# Side-chain choices in a nanobody against a TPR repeat protein

The starting design is a nanobody (VHH) modelled against a largely helical surface of its target, a tetratricopeptide TPR_2 repeat protein from Nostocales.

Starting design: EVQLVESGGGLVQPGGSLRLSCAASGFTLSNYFMHWVRQAPGKGLEWIGRILQLGGTFYAPSLKSLVTISRDNSKNTLYLQMNSLRAEDTATYYCVRNDGESIYGPTQHWGQGTTVTVSS

Target: METANLEQAQVSYNQGLAHLKSGNLDAVIECFREALLLNPNFAEVHNTIGMIQFQIEKYEGAIQLFDNALSMNPNFAEAYNNRGLARSKICHKSEFPKVIEDYTKAIALNPNLVQAYINRADTYKNLTGDNPAAILDYSQVISLDPNCLSAYINRANIYFLSGELEKSLSDLEKVLSLDTDCAEAYCGRGTVRFYLGDVEGAKKDLFKAFDLYKARGNMVYCAFTRSLIMELFRDFEVYKDLFGVESEIAKSKK

A model of the two together, with the target as the first chain:
């Protein structure tokens, strides 16, 4: 009886996941309700509902659902990671240590959970400013997944801001060896090359980044890259020719 | 739900000043990179500047002495102060939330925009 209910609860949950993949939200709700009736302590159902809430940016509701999952299974590494991420979107900066604690617990429970190292590194880099800790976590990501482009890009950014230009360059070249169309890496390498004195290489990289951002419709970073080119090169006629527009800067300088 | 609502636009005389606001809801504004961008009629998008989570600001070179990005975390609101306004500053102004974890990441949440017209 109890074993049959747990098996049927898993079947109902798997059916709900299939409906989620096909976008049938009413069926998802019914499948997950049935799974919870058959297994009231089904932590994965709460975690999955929390992830859905997270995707639609209802972060407070997501955190409550991850709390429910953790009350049912305190060893649920993914739920700790998910709670930390949702908290990071809305919490006050005084609570950033609790965000880091969630990721740290996720890592303690599953040392191969690459996403938890990424999330903890991002928090160290962007929210607390602990760059040495961020580098350690990005380096662990790279050890576990040598093809993780975001880890190389973010570590290169920290190296650049700390003046470690050769380490930054090495990480960015690794990204480009893995993805020859990574706009972010061309933008970063162009900047690093400029400060290393490779002006022609910097120009090629920054124009490539501009073209890639434009082709992908990322208009903010297309505009940012144009502004960066103008700052670094101070060649108004090159800017006008390459972007095909009368520069607003030329008008303002008059 | 996540929302960005710009306000403070309008008609202004050349040489004047204006402060634009961007009220954020559904997230903590200081936990994200935030941008200001603008688009003049018939022109491409122009990047004005950004503010990082830790408070560092960066500006387009042509605008660096003319604009200031700030925020009031108690009101969850981003600001763009513009001074010495010129006809070429006529544009629709947008605040944009940077959704990626890199300073080069994707930008996916835009406000509706607020229009500034600089006219004598």
């Amino acid at each position: 009886m109890e074993t049959a209910n747990l098996e049927q609860a898993q079947v109902s949950y798997n059916q709900g996941l299939a409906h989620l993949k096909s976008g049938n939200l009413d069926a998802v709700i019914e499948c997950f309700r049935e799974a919870l009736l058959l297994n009231p302590n089904f932590a994965e159902v709460h975690n999955t509902i929390g992830m859905i809430q997270f995707q639609i940016e209802k972060y407070e509701g997501a955190i409550q659902l991850f709390d429910n999952a953790l009350s049912m299974n305190p060893n649920f590494a993914e739920a700790y990671n998910n709670r930390g991420l949702a908290r990071s979107k809305i919490c006050h900066k005084s609570e950033f240590p609790k965000v880091i604690e969630d990721y740290t617990k996720a890592i303690a429970l599953n040392p191969n959970l690459v996403q938890a190292y990424i999330n903890r590194a991002d928090t160290y880099k962007n929210l607390t400013g602990d760059n040495p800790a961020a580098i350690l976590d990005y380096s662990q990501v790279i050890s576990l997944d040598p093809n993780c482009l975001s880890a190389y890009i973010n570590r290169a950014n920290i190296y650049f801001l700390s003046g470690e230009l050769e380490k930054s360059l090495s990480d960015l070249e690794k990204v480009l060896s893995l993805d020859t169309d990574c706009a972010e890496a061309y933008c970063g390498r162009g900047t690093v090359r400029f400060y290393l004195g490779d002006v022609e290489g910097a120009k090629k990289d920054l124009f490539k980044a501009f073209d890639l951002y434009k082709a992908r419709g990322n208009m903010v970073y297309c505009a940012f890259t144009r502004s960066l080119i103008m700052e670094l090169f101070r060649d108004f006629e090159v800017y006008k020719d390459l972007f095909g527009v009368e520069s607003e800067i030329a008008k303002s300088k008059k | 739900e996540v929302q960005l609502v710009e306000s403070g636009g309008g008609l202004v005389q050349p040489g004047g000043s204006l402060r634009l606001s961007c009220a954020a809801s559904g997230f903590t504004l200081s936990n994200y990179f935030m941008h200001w961008v603008r688009q003049a009629p018939g022109k491409g998008l122009e990047w004005i500047g950004r503010i990082l989570q830790l408070g560092g600001t960066f500006y387009a070179p042509s605008l660096k002495s003319l604009v200031t990005i700030s925020r009031d975390n108690s009101k969850n609101t981003l600001y763009l102060q513009m001074n010495s306004l010129r006809a070429e500053d006529t544009a629709t102004y947008y605040c944009v939330r940077n959704d990626g974890e890199s300073i080069y990441g994707p930008t996916q949440h835009w406000g509706q925009g607020t229009t500034v017209t600089v006219s004598s």

Numbering runs sequentially along each chain, without an antibody scheme. The binder's CDR1 loop hydrogen-bonds to the target backbone from S88 to C91, CDR2 rests against target N126 and L127, and CDR3 reaches target E57 and Y221. Framework residues cover the target helix around V220.

All structures and binding effects described here are computed, and none has been measured. Each candidate is built on and compared with the baseline, the best design so far. Substitutions always refer to the binder.

## 1. L54Y and T107I

L54 in CDR2 brushes target residues K125 to G129, while T107 in CDR3 has no stable contact. What happens with tyrosine and isoleucine in their places?

Prediction: The pair is expected to impair binding and is dropped. Y54 rests on target L127 and I107 on target Y221, but these contacts neither explain the loss nor show which substitution causes it.

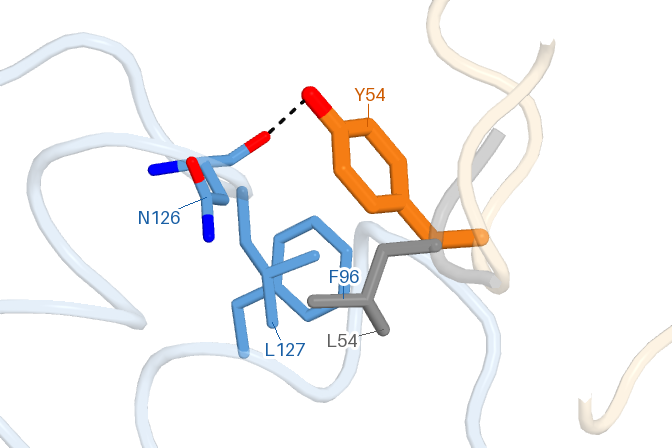
L54Y near target F96, N126 and L127, with the old binder overlaid on the new pose (old side chain gray, new orange, target residues blue). Dashes in these pictures mark polar contacts in a single prediction; the text goes by what most predictions agree on, which may be fewer bonds.

## 2. T107Y

T107 has no lasting partner on the target. How does tyrosine fare here?

Prediction: It is predicted to impair binding severely, so threonine stays. Y107 finds no partner either. The loop may accommodate a bulky ring poorly, though the contacts offer no explanation.

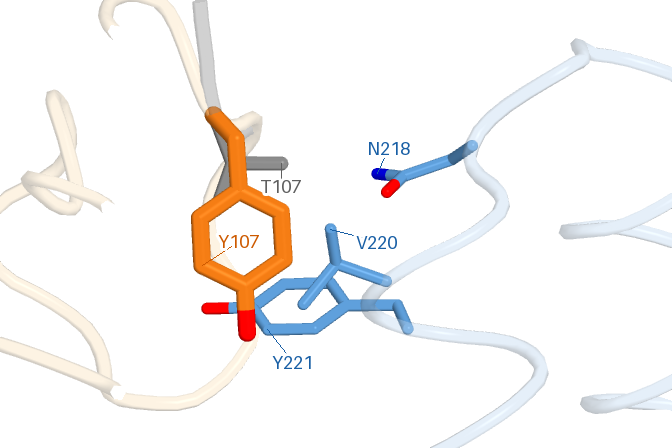
T107Y with target N218, V220 and Y221.

## 3. R50K and L54I

In CDR2, R50 lies against target F224, and L54 skims target K125 to G129. What do two conservative substitutions do?

Prediction: Together they impair predicted binding, and the baseline stands. K50 only grazes F224, while I54 lightly touches N126 and L127. Lysine lacks arginine's flat guanidinium group, which may suit an aromatic neighbour, but either substitution could be responsible.

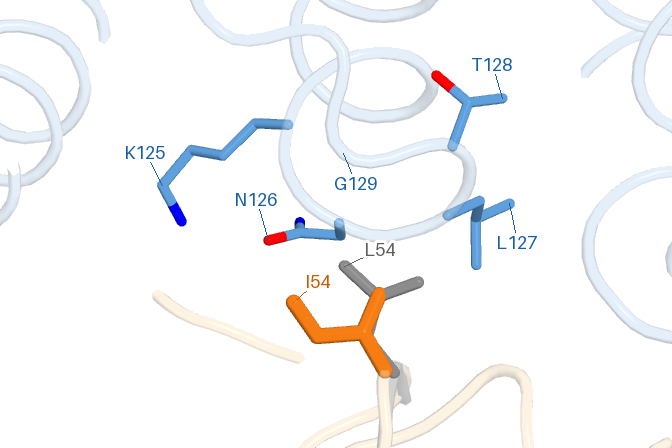
L54I beside target K125 to G129.

## 4. E101G

E101 in CDR3 sits against target D122, and both are negatively charged. What follows from removing the binder's side chain?

Prediction: Binding is predicted to improve, and E101G enters the baseline. G101 makes no persistent target contact, so the benefit probably comes from relieving charge repulsion.

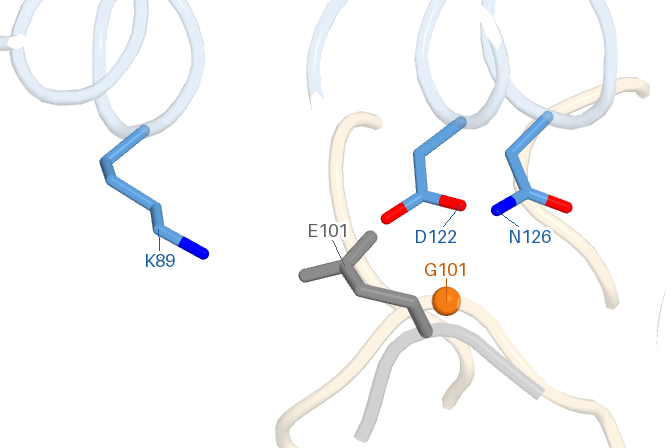
E101G with target K89, D122 and N126.

## 5. Q53T

Q53 in CDR2 leans on target N126 and L127. How does the shorter, branched threonine compare?

Prediction: This candidate is computed to impair binding and is set aside. T53 keeps the L127 contact and hydrogen-bonds to the N126 backbone, while binder N31 also reaches L127. These gains leave the loss unexplained.

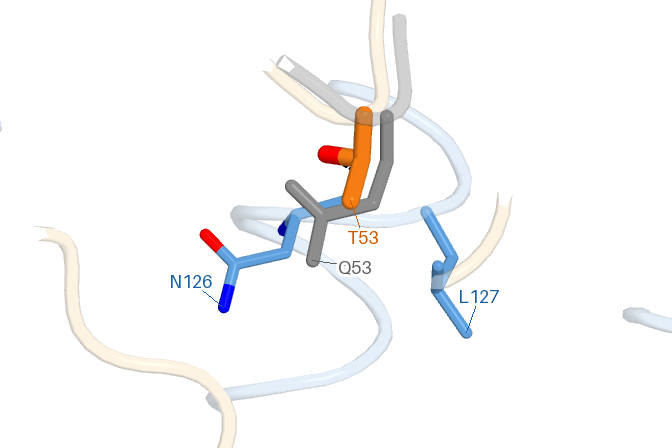
Q53T beside target N126 and L127.

## 6. P106G

P106 in CDR3 makes glancing contact with target N218 and Y221. What if rigid proline becomes flexible glycine?

Prediction: The substitution improves modelled binding and joins E101G in the baseline. The G106 backbone hydrogen-bonds to N218, suggesting that a freer loop can settle differently. Binder L45 gains contact with target A223, and binder Y104 with target G188. In exchange, binder W47, R50 and N98 lose interactions with target S227, F224 and Y221, respectively.

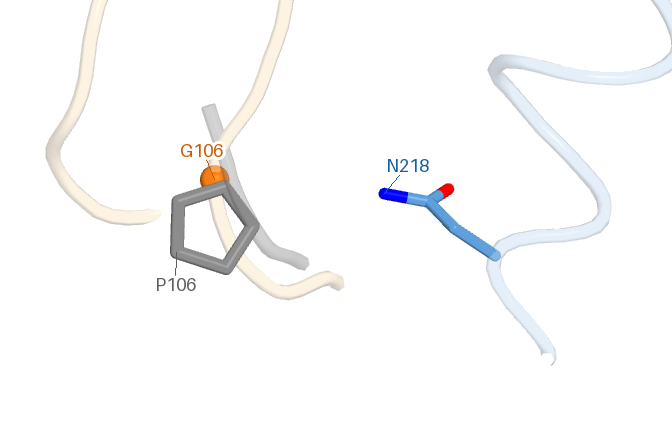
P106G next to target N218.

## 7. G105H

Neighbouring G105 only brushes target E184 and Y221. What does histidine do here?

Prediction: It is expected to impair binding, so glycine remains. H105 presses against E184 and forms a backbone hydrogen bond to Y221, which binder N98 also engages. However, binder I103 loses its backbone bond to Y221, so the added side chain may force a costly rearrangement.

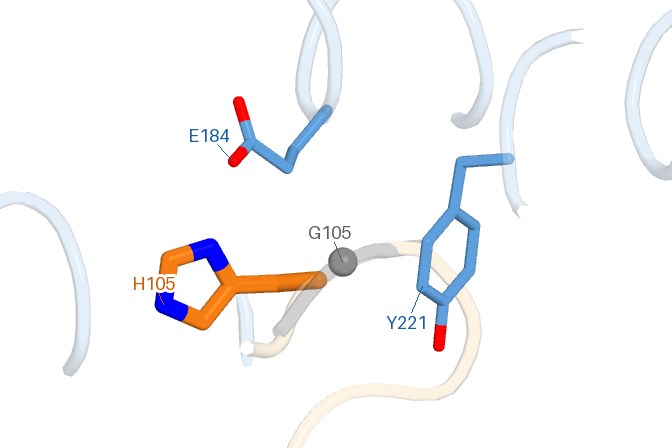
G105H with target E184 and Y221.

## 8. S102Y and Y104W

In CDR3, S102 grazes target I153, N154, N157, E184 and Y221. Y104 sits against target N157, E184, C187 and G188, with a backbone hydrogen bond to target Y213. What comes of enlarging both?

Prediction: Computed binding is about the same, and the baseline is kept. Y102 lies against target S150, I153, N154 and E184. W104 retains tyrosine's contacts and adds target A156, F160 and L172. The cost of fitting both rings may offset the wider contact.

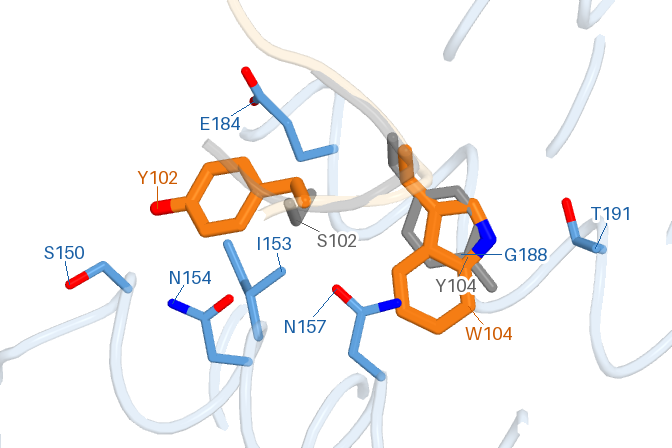
S102Y and Y104W among target S150, I153, N154, N157, E184, G188 and T191.

## 9. Q108M

Q108 in CDR3 rests on target V220. How does the less polar methionine compare?

Prediction: Little change in binding is expected, and glutamine stays. M108 touches both V220 and target Y221, while binder V96 gains contact with V220 and binder N98 hydrogen-bonds to Y221. Extra contact on this already covered patch seems to add little.

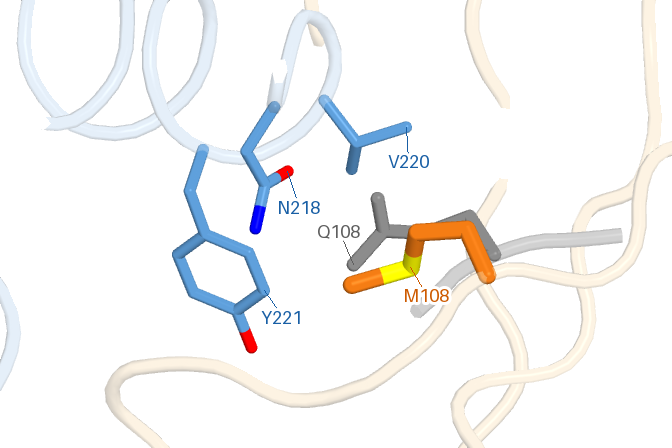
Q108M near target N218, V220 and Y221.

## 10. Y32F and Y104W

Y32 in CDR1 lies against target K89, and Y104 against target N157, E184, C187 and G188. What if the first loses its hydroxyl and the second becomes tryptophan?

Prediction: The pair is predicted to improve binding, and both are carried forward. F32 still meets K89. W104 keeps its backbone bond to target Y213 and again extends to target A156, F160 and L172. Covering that nonpolar surface plausibly helps, but Y104W brings no net gain alongside S102Y, and neither substitution is tested alone.

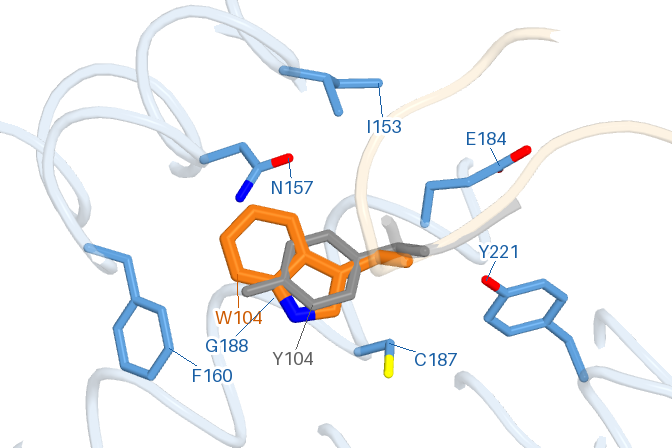
Y104W among target I153, N157, F160, E184, C187, G188 and Y221.

## 11. F58L and W104F

F58 in CDR2 contacts target L242 and F243, while W104 occupies the patch around target F160 and G188. What do smaller hydrophobic residues do?

Prediction: Modelled binding holds roughly level, and neither is adopted. L58 keeps both partners and adds target F224. F104 trades target A156, N157, F160 and L172 for T191, F224 and F243, and binder I103 also loses F160. One set of contacts may compensate for the other.

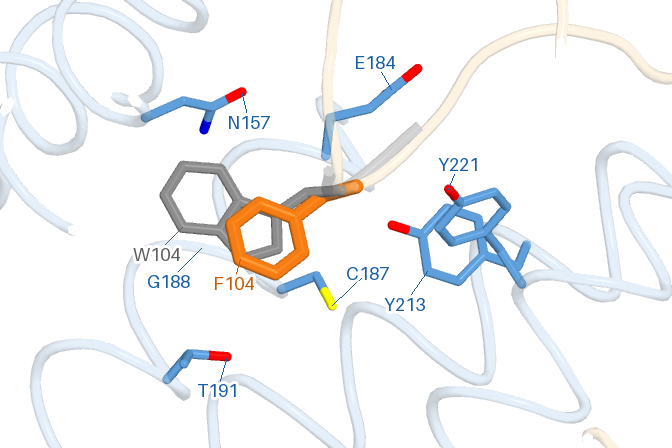
W104F with target N157, E184, C187, G188, T191, Y213 and Y221.

## 12. F32H

F32 leans on target K89. How does a smaller, more polar ring fare?

Prediction: Binding is expected to be essentially unchanged, so phenylalanine remains. H32 meets K89 just as tyrosine and phenylalanine do, suggesting that several kinds of ring can serve here.

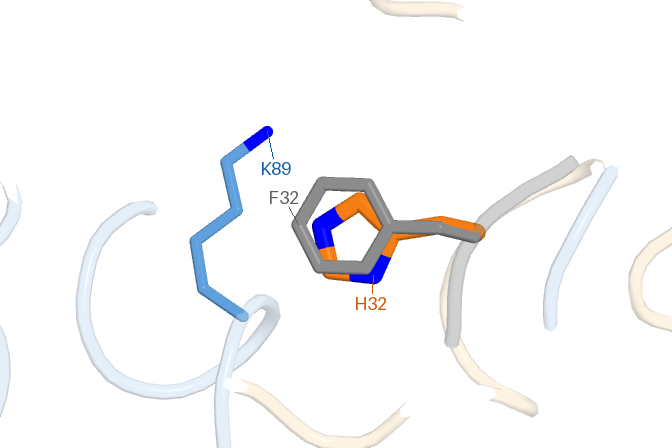
F32H beside target K89.

## 13. Q108V

Q108 still touches target V220. What happens with a short, branched valine?

Prediction: The candidate roughly matches the baseline in computed binding and is not kept. V108 retains the V220 contact. Binder H35 and N98 gain hydrogen bonds to target Y221 as binder I103 loses its own, and binder W104 loses contact with target E184. These shifts may cancel out.

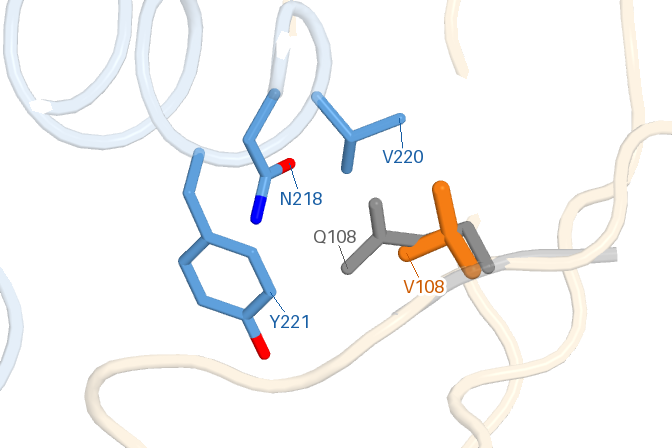
Q108V near target N218, V220 and Y221.

## 14. F27N

F27 in CDR1 has only faint contact with target Y59, K89 and I90. What does a small polar residue do in its place?

Prediction: F27N is predicted to impair binding, and the baseline stands. N27 still grazes K89 and I90. Farther away, binder F58 gains contact with target L161, while binder G106 loses its bond to target N218. Phenylalanine may support the shape of CDR1 and, through it, the nanobody's seating.

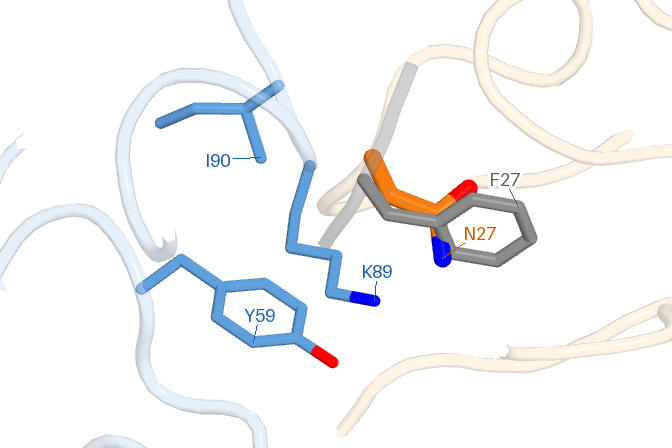
F27N with target Y59, K89 and I90.

## The resulting design

The best design overall carries Y32F, E101G, Y104W and P106G, which together are predicted to improve binding greatly over the start.

Final design: EVQLVESGGGLVQPGGSLRLSCAASGFTLSNFFMHWVRQAPGKGLEWIGRILQLGGTFYAPSLKSLVTISRDNSKNTLYLQMNSLRAEDTATYYCVRNDGGSIWGGTQHWGQGTTVTVSS

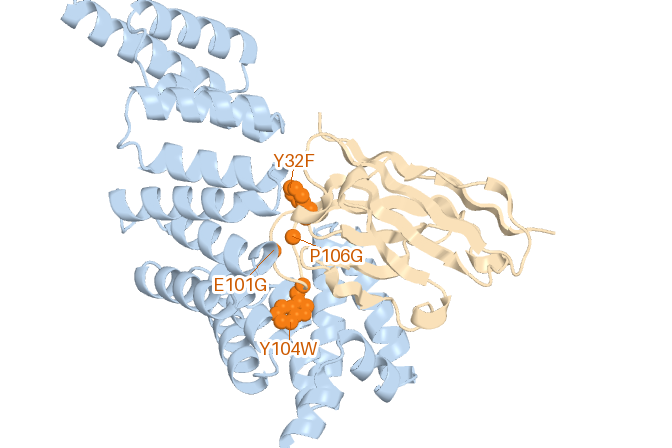
The final complex, with the target pale blue, the binder pale orange and the substitutions Y32F, E101G, Y104W and P106G as orange spheres.

## What this target wants from a binder

The predictions favor a CDR3 that lays its backbone against the target: binder I103 hydrogen-bonds to target N157 and Y221, W104 to target Y213, and G106 to target N218. They favor an aromatic residue at 104 and, among the residues tried, glycine at 101, 105 and 106. Position 108 accepts glutamine, methionine or valine.

Around this loop, the modelled interface uses small polar side chains, binder T28 and N31, to bond to the target backbone, a ring at 32 against target K89, and hydrophobic F58 against target L242 and F243. Nonpolar framework residues V37, L45, W47 and W110 cover the target's V220 helix. Positively charged binder R97 and K64 pair with target E57 and D241, respectively. Most of these supporting positions are never varied.

The predictions argue against a negative charge at binder position 101, tyrosine at 107, histidine at 105, threonine at 53 and asparagine at 27. Keeping binder R50 and L54 is also prudent, although both are changed only in paired substitutions.